Minibinder mutations against an FR47-like protein

The target is an FR47-like protein from Actinocrispum wychmicini.

Target sequence: MVTCVNNVTLAGPDQWSAYREIRIAALTDSPEAFGSTLDRELGLAEAEWRRRLADSHTFFGHRDGKLQAIATGITLPDGDGELVGVWTHPSARGTGLSAEVVGAVVTWAQDHDLTLWAMVASTNPAAERFYAKLGFRRSGITTPNPHHPDSDDHRLVLDRR

Starting binder sequence: IERLRRILEGMEADPDARFMNMIRLHGRMSAALAAAGPGDQARIRRLIERVNALIEPKRELFR

This is the structural model for those sequences.
């Protein structure tokens, strides 16, 4: 019996080309799920991609050796962290890969004693249920959705253990 | 305060300024605010507002 293998690693700046490739794939697949745009990302130089990786904790999720998921943790002021850039290729959804890359960001935040925040659109209850299974809860703070100003995004916060 | 302002002005002029250095500068400003007398607090709060203005656009690049 052959089993599929998931592997999660921290991306370094020398992996900028792979990071660019999966960011472009994510923005092509789900443009409304991200704050950035495809046109902006296509215009970025190698040095900018390297700086993003150097200034963040981006985790690559591989399934059977193929890069198919990302999640990023960034350090914010005052002991906060933010989970951003969460994407899983459609062919790898439902395989546990999403939970593994987000789990790596959660571990990173715990190791650095950060309060971890995330954003979810009110129009995306599936993503909210996914985050809730990992311990995220609504904070009560909302902001207007940048793609749909008539709807809100919910700020989620991870319960501390 | 003047050293923190000079560092901030350097970052404001540098399109390649590093996100993590902005976060570190904010931490230094927050510590200075906590230690400051009332006459200096307003000046430091304005510096914090300015470093936050650098942080937010860079933060959005990750989303």
């Amino acid at each position: 019996m052959v089993t599929c293998v998931n592997n999660v690693t921290l991306a370094g700046p020398d992996q900028w080309s792979a990071y660019r490739e999966i960011r472009i794939a994510a923005l092509t697949d789900s443009p409304e799920a991200f704050g950035s745009t495809l046109d902006r990302e296509l215009g970025l130089a190698e040095a900018e991609w390297r700086r993003r990786l150097a200034d963040s904790h981006t985790f690559f999720g591989h399934r059977d050796g193929k890069l198919q998921a990302i999640a990023t943790g960034i350090t914010l002021p005052d002991g906060d962290g933010e989970l951003v850039g969460v994407w899983t290729h459609p062919s790898a959804r439902g395989t546990g890969l999403s939970a593994e890359v987000v789990g790596a960001v959660v571990t990173w935040a715990q190791d650095h004693d950060l309060t971890l925040w995330a954003m979810v659109a009110s129009t995306n209850p599936a993503a909210e249920r996914f985050y809730a299974k990992l311990g995220f809860r609504r904070s009560g703070i909302t902001t207007p959705n940048p793609h749909h100003p008539d709807s809100d995004d919910h700020r989620l916060v991870l319960d501390r253990r | 305060i003047e050293r923190l302002r000079r560092i901030l002005e350097g970052m404001e002029a540098d399109p390649d300024a590093r996100f993590m250095n902005m976060i570190r500068l904010h931490g230094r400003m927050s510590a200075a605010l906590a230690a400051a007398g009332p006459g200096d607090q307003a000046r430091i709060r304005r510096l914090i507002e300015r470093v936050n203005a650098l942080i937010e656009p860079k933060r959005e690049l990750f989303r």

Every structure and binding outcome here comes from prediction, and none has been measured.

Q: Round 1 gives the starting binder glutamine in place of Glu60 and proline in place of Leu61, both in helix 3. What happens?

A: The pair is computed to be highly unfavorable, with no reliable pose. Leu61 lies against target Arg40, and its backbone hydrogen-bonds to target Arg23 and Arg52. Proline may distort that backbone.

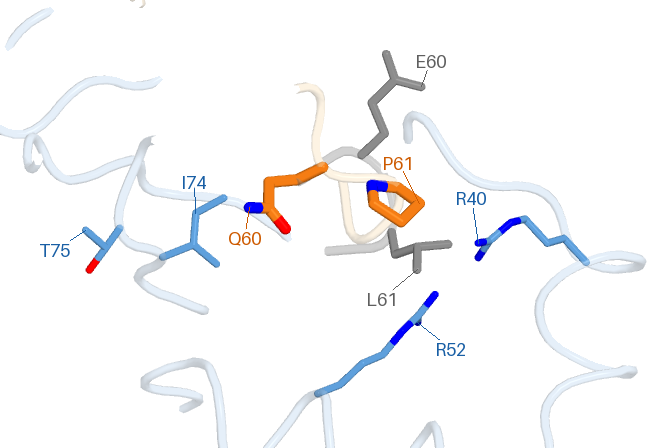
Proline at 61 and glutamine at 60 near target Arg40 and Arg52, with old side chains gray, new ones orange and target residues blue. Only one of the repeated predictions is pictured each time, with dashes for its possible hydrogen bonds; the text counts only contacts that most of the models share.

Q: Round 2 tries leucine in place of Asn52 in helix 3 and histidine in place of Phe62. How does the binder fare?

A: It is predicted to bind far more weakly, and its placement is uncertain. Asn52 only grazes the target, whereas Phe62 rests against target Arg52, Asp55, Ser56 and Ile74. The smaller, more polar histidine may fill that site poorly.

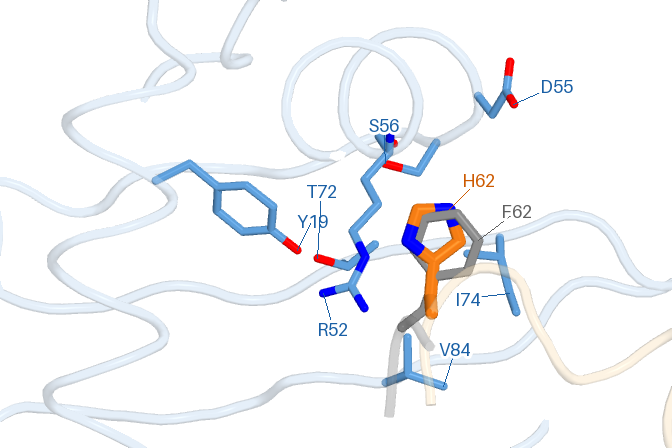
Histidine at 62 near target Arg52, Ser56 and Ile74.

Q: What follows in round 3 from glutamine in place of Glu60 and glutamate in place of Leu61?

A: The binder is predicted to bind more tightly, and this becomes the working design. Glu61 adds a salt bridge to target Arg40, which plausibly outweighs a lost backbone bond to target Arg52 and the like charge of target Glu48 nearby. Gln60 just brushes target Ser36. Since round 1 also has Gln60, position 61 accounts for the gap between the two variants.

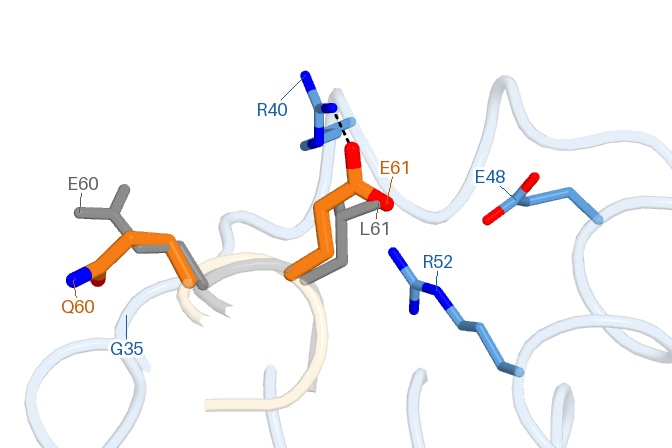
Glutamate at 61 and glutamine at 60 near target Arg40, Glu48 and Arg52.

Q: Round 4 brings aspartate in place of Ser30 in helix 2 and glutamate in place of Arg59 in helix 3. What is the effect?

A: The mutations are predicted to be severely damaging, leaving no dependable pose. Arg59 lies on target Leu76 and pairs with target Glu82, while Ser30 is close to target Asp78. Each new acid could therefore face a like charge.

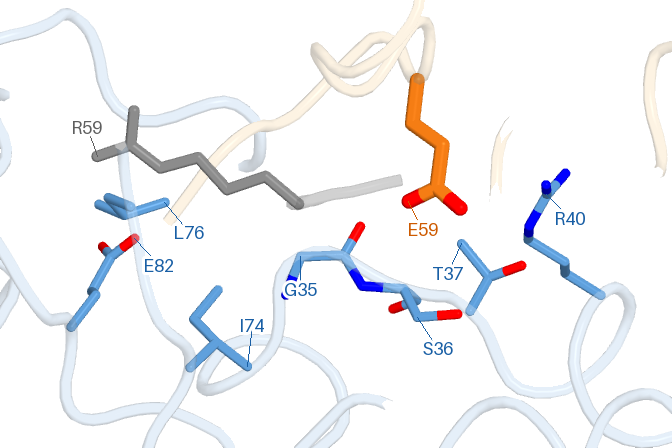
Glutamate at 59, with the variant laid onto the earlier pose, near target Leu76 and Glu82.

Q: How does round 5 turn out, with phenylalanine in place of Met20 in helix 2 and valine in place of Gln60?

A: It is computed to be strongly unfavorable. Met20 fits against target Asp55 and Thr75, but the rigid ring barely reaches Asp55, suggesting that a flexible chain fits better. Val60 gains contact with target Gly35, while binder Phe62 loses contact with target Asp55.

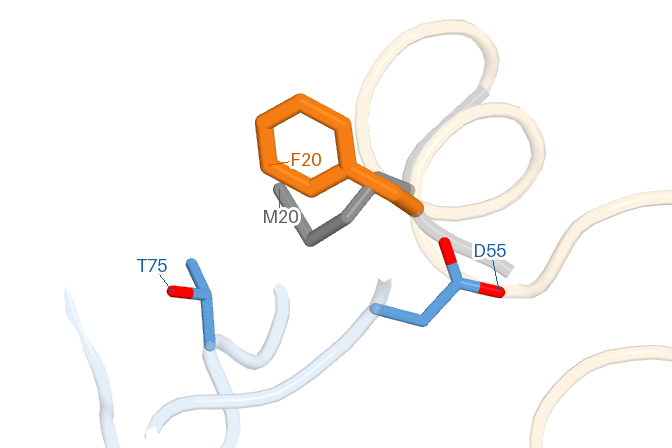
Phenylalanine at 20 near target Asp55 and Thr75.

Q: Round 6 puts methionine in place of Phe19 in helix 2 and serine in place of Arg63 at the binder's tip. What results?

A: The variant is predicted to bind much more weakly. Met19 keeps its hold on target Asp55 but misses target Ile74. Ser63 makes backbone hydrogen bonds, yet gives up arginine's salt bridge to target Glu82 and its contact with target Val84. Either loss could matter.

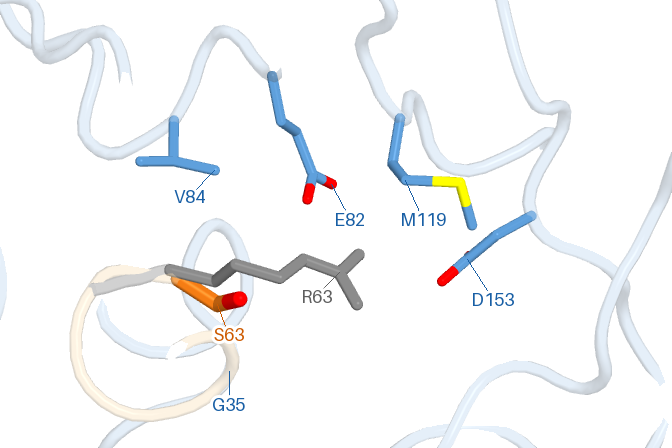
Serine at 63 near target Gly35, Glu82 and Val84.

Q: In round 7 the binder has tyrosine in place of Phe19 and glutamate in place of Arg59. How does it compare?

A: The combination is predicted to be very damaging, and the pose shifts. Tyr19 leaves target Asp55 and Ile74 for Leu76, Pro77 and Asp78, and binder Asp16 loses target Arg51. Glu59 pairs with target Arg155 but sits beside target Glu82, a repulsion that may help drive the shift.

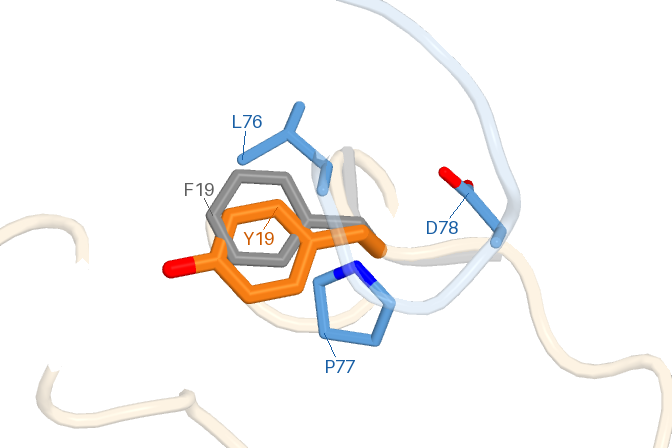
Tyrosine at 19, with the old binder laid onto the new pose, near target Leu76, Pro77 and Asp78.

Q: What about round 8, with aspartate in place of Phe19 and leucine in place of Phe62?

A: This is computed to be highly unfavorable, and no trustworthy pose emerges. Both original rings touch target Ile74 and Asp55. Removing them probably strips away nonpolar contact, and Asp19 could also repel target Asp55.

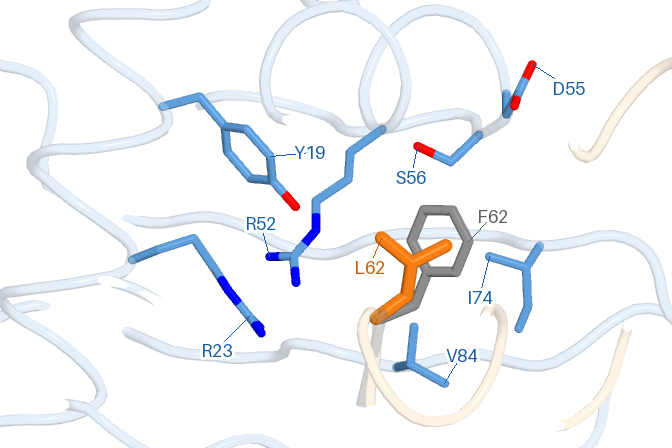
Leucine at 62 near target Arg52, Asp55 and Ile74.

Q: Round 9 uses glutamine in place of Arg59 and leucine in place of Arg63. What is predicted?

A: The binder is predicted to bind far more weakly, without a settled pose. Both arginines form salt bridges with target Glu82, and neither replacement can. Leaving that acid without a partner is a plausible cause.

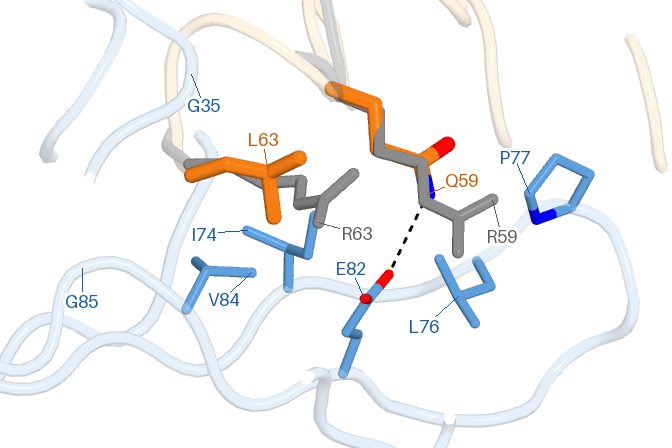
Leucine at 63 and glutamine at 59 near target Leu76, Glu82 and Val84.

Q: Round 10 introduces proline in place of Ser30 and glutamate in place of Lys58 in helix 3. Where does that lead?

A: The pair is predicted to be severely damaging, and the binder cannot be placed reliably. The original residues only skim target Asp78 and Glu48, respectively, so lost contacts explain little. Proline may disrupt helix 2, and Glu58 may repel target Glu48.

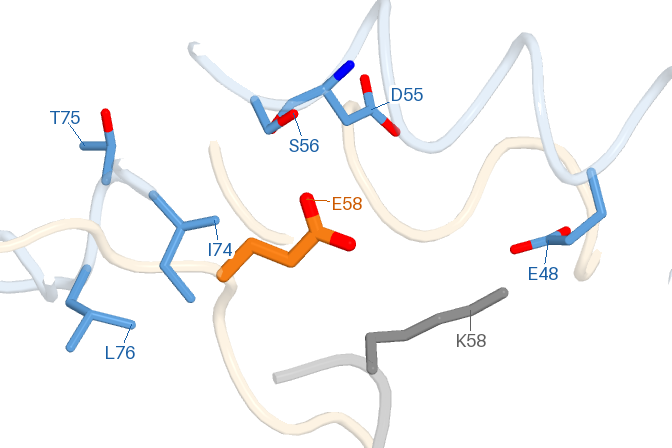
Glutamate at 58, with the variant laid onto the earlier pose, near target Glu48 and Asp55.

Q: How does the binder respond in round 11 to leucine in place of Arg59 and isoleucine in place of Arg63?

A: The change is computed to be strongly unfavorable, again with no credible pose. Nonpolar side chains might suit target Leu76 and Val84, but as in round 9, both salt bridges to target Glu82 are removed together.

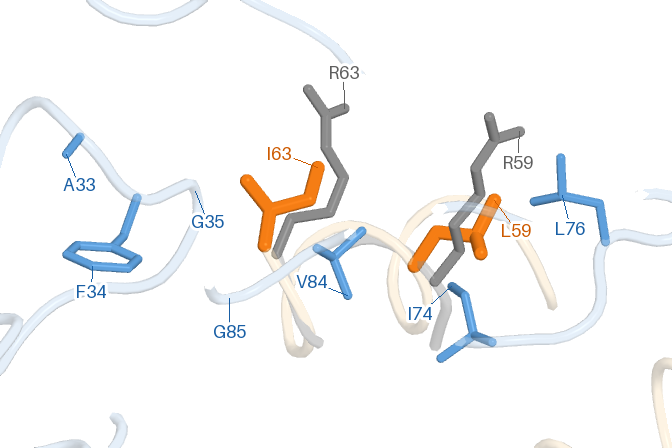
Isoleucine at 63 and leucine at 59 near target Ile74, Leu76 and Val84.

Q: Round 12 tests methionine in place of Arg59 and arginine in place of Glu61. What comes of it?

A: The variant is predicted to bind more weakly. Met59 loses the salt bridge to target Glu82 and only grazes target Ile74, Leu76 and Pro77. Arg61 pairs with target Glu48 instead of Arg40, apparently too little to make up for the losses.

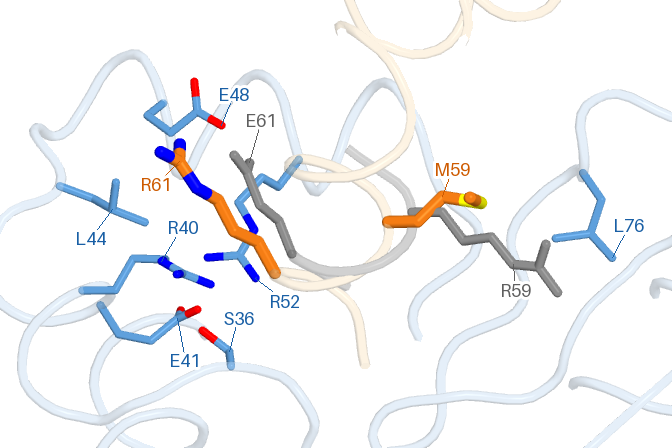
Arginine at 61 and methionine at 59 near target Arg40, Glu48 and Leu76.

Q: Round 13 places histidine in place of Arg18, in the loop before helix 2, and tyrosine in place of Phe19. What happens?

A: The mutations are predicted to be advantageous, and both join the working design. His18 stays against target Arg51 and Asp55, trading a salt bridge with Asp55 for a hydrogen bond. Tyr19 keeps phenylalanine's contacts and adds a hydrogen bond to the backbone of target Thr75. Elsewhere, binder His26 and Ile55 gain contacts with target Pro77, and binder Lys58 pairs with target Glu48. Neither mutation can be credited alone, but the result suggests that Glu59 was the main problem in round 7.

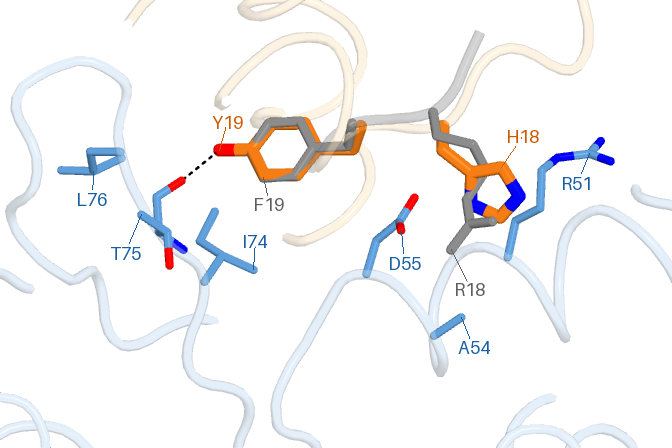
Tyrosine at 19 and histidine at 18 near target Arg51, Asp55 and Thr75.

Q: What does round 14 yield, with leucine in place of Met29 in helix 2 and isoleucine in place of Arg59?

A: The binder is predicted to bind more tightly, so both mutations carry forward. Ile59 nestles against target Ile74 and Leu76, and the like charge beside target Arg155 is gone, although binder Tyr19 loses contact with target Ile74. Unlike in rounds 9 and 11, Arg63 remains to pair with target Glu82. That alone is not enough in round 12, so isoleucine's closer fit may matter. Position 29 makes no steady contact before or after, and its share is unknown.

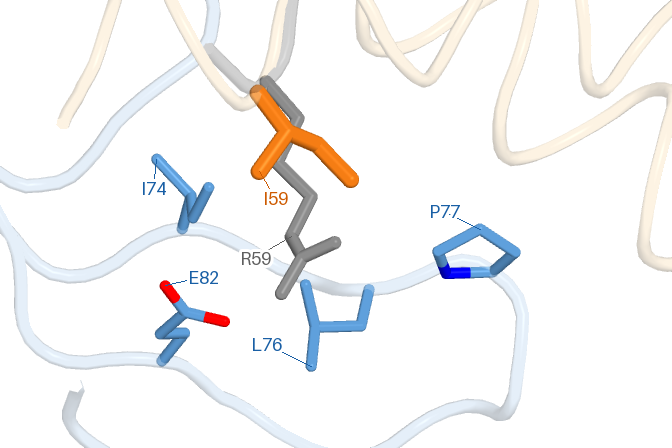
Isoleucine at 59 near target Ile74, Leu76 and Glu82.

Q: Round 15 has tryptophan in place of Asp16, in the loop before helix 2, and isoleucine in place of Phe62. What is the outcome?

A: It is computed to be highly unfavorable. Trp16 leans on target Ala47 and Arg51 but cannot form aspartate's salt bridge to Arg51. Ile62 keeps target Ile74 and reaches Val84, yet loses Arg52 and Ser56. Salt bridges from binder Lys58 and Glu61 to target Glu48 and Arg52 also vanish, suggesting a loosened helix end.

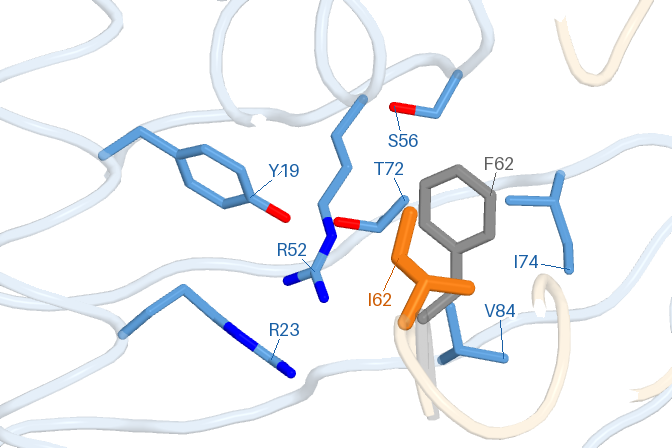
Isoleucine at 62 near target Arg52, Ile74 and Val84.

Q: How does round 16 fare, with glutamine in place of Asp16 and histidine in place of Phe62?

A: The variant is predicted to bind more weakly. Gln16 touches target Arg51 without a salt bridge, and His62 keeps target Arg52 and Ile74 but loses Ser56. The setback is smaller than in round 15, perhaps because a flat ring preserves more of phenylalanine's fit.

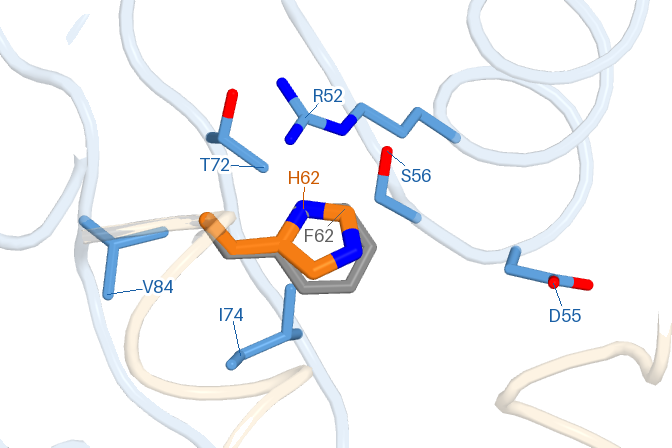
Histidine at 62 near target Arg52, Ser56 and Ile74.

The best design overall is the one from round 14, carrying His18, Tyr19, Leu29, Ile59, Gln60 and Glu61. It is predicted to bind far more tightly than the starting binder, with a confidently modelled interface.

Final binder sequence: IERLRRILEGMEADPDAHYMNMIRLHGRLSAALAAAGPGDQARIRRLIERVNALIEPKIQEFR

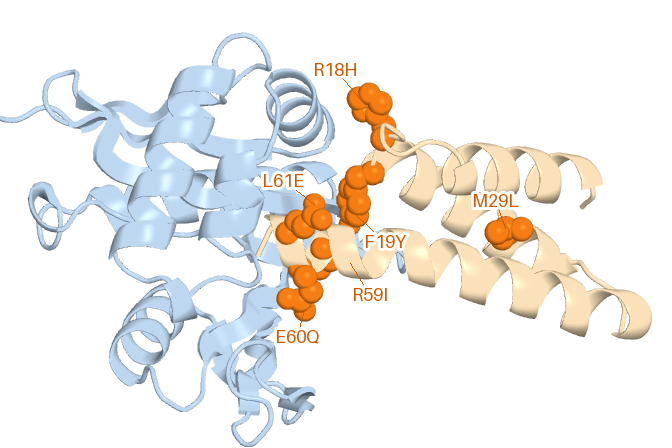
The whole final complex, with the target pale blue, the binder pale orange and side chains that differ from the start as orange spheres.

The predictions favor nonpolar cover for the target's stretch from Ile74 to Pro77, supplied by binder Met20, Ile23, Ile55, Ile59 and Phe62. They favor a ring at binder position 19, with tyrosine able to bond to the backbone of target Thr75, and a hydrogen-bonding partner at 18 for target Asp55. Around this patch they favor matched charges: acids at binder 16 for target Arg51 and at 61 for target Arg40 and Arg52, lysine at 58 for target Glu48, and arginine at 63 for target Glu82.

They disfavor proline at binder 30 or 61, acids at 19, 30, 58 or 59, a ring at 20, replacing Asp16 or Phe62, and leaving target Glu82 unpaired. Since every round changes a pair of residues, these preferences for single positions remain inferences.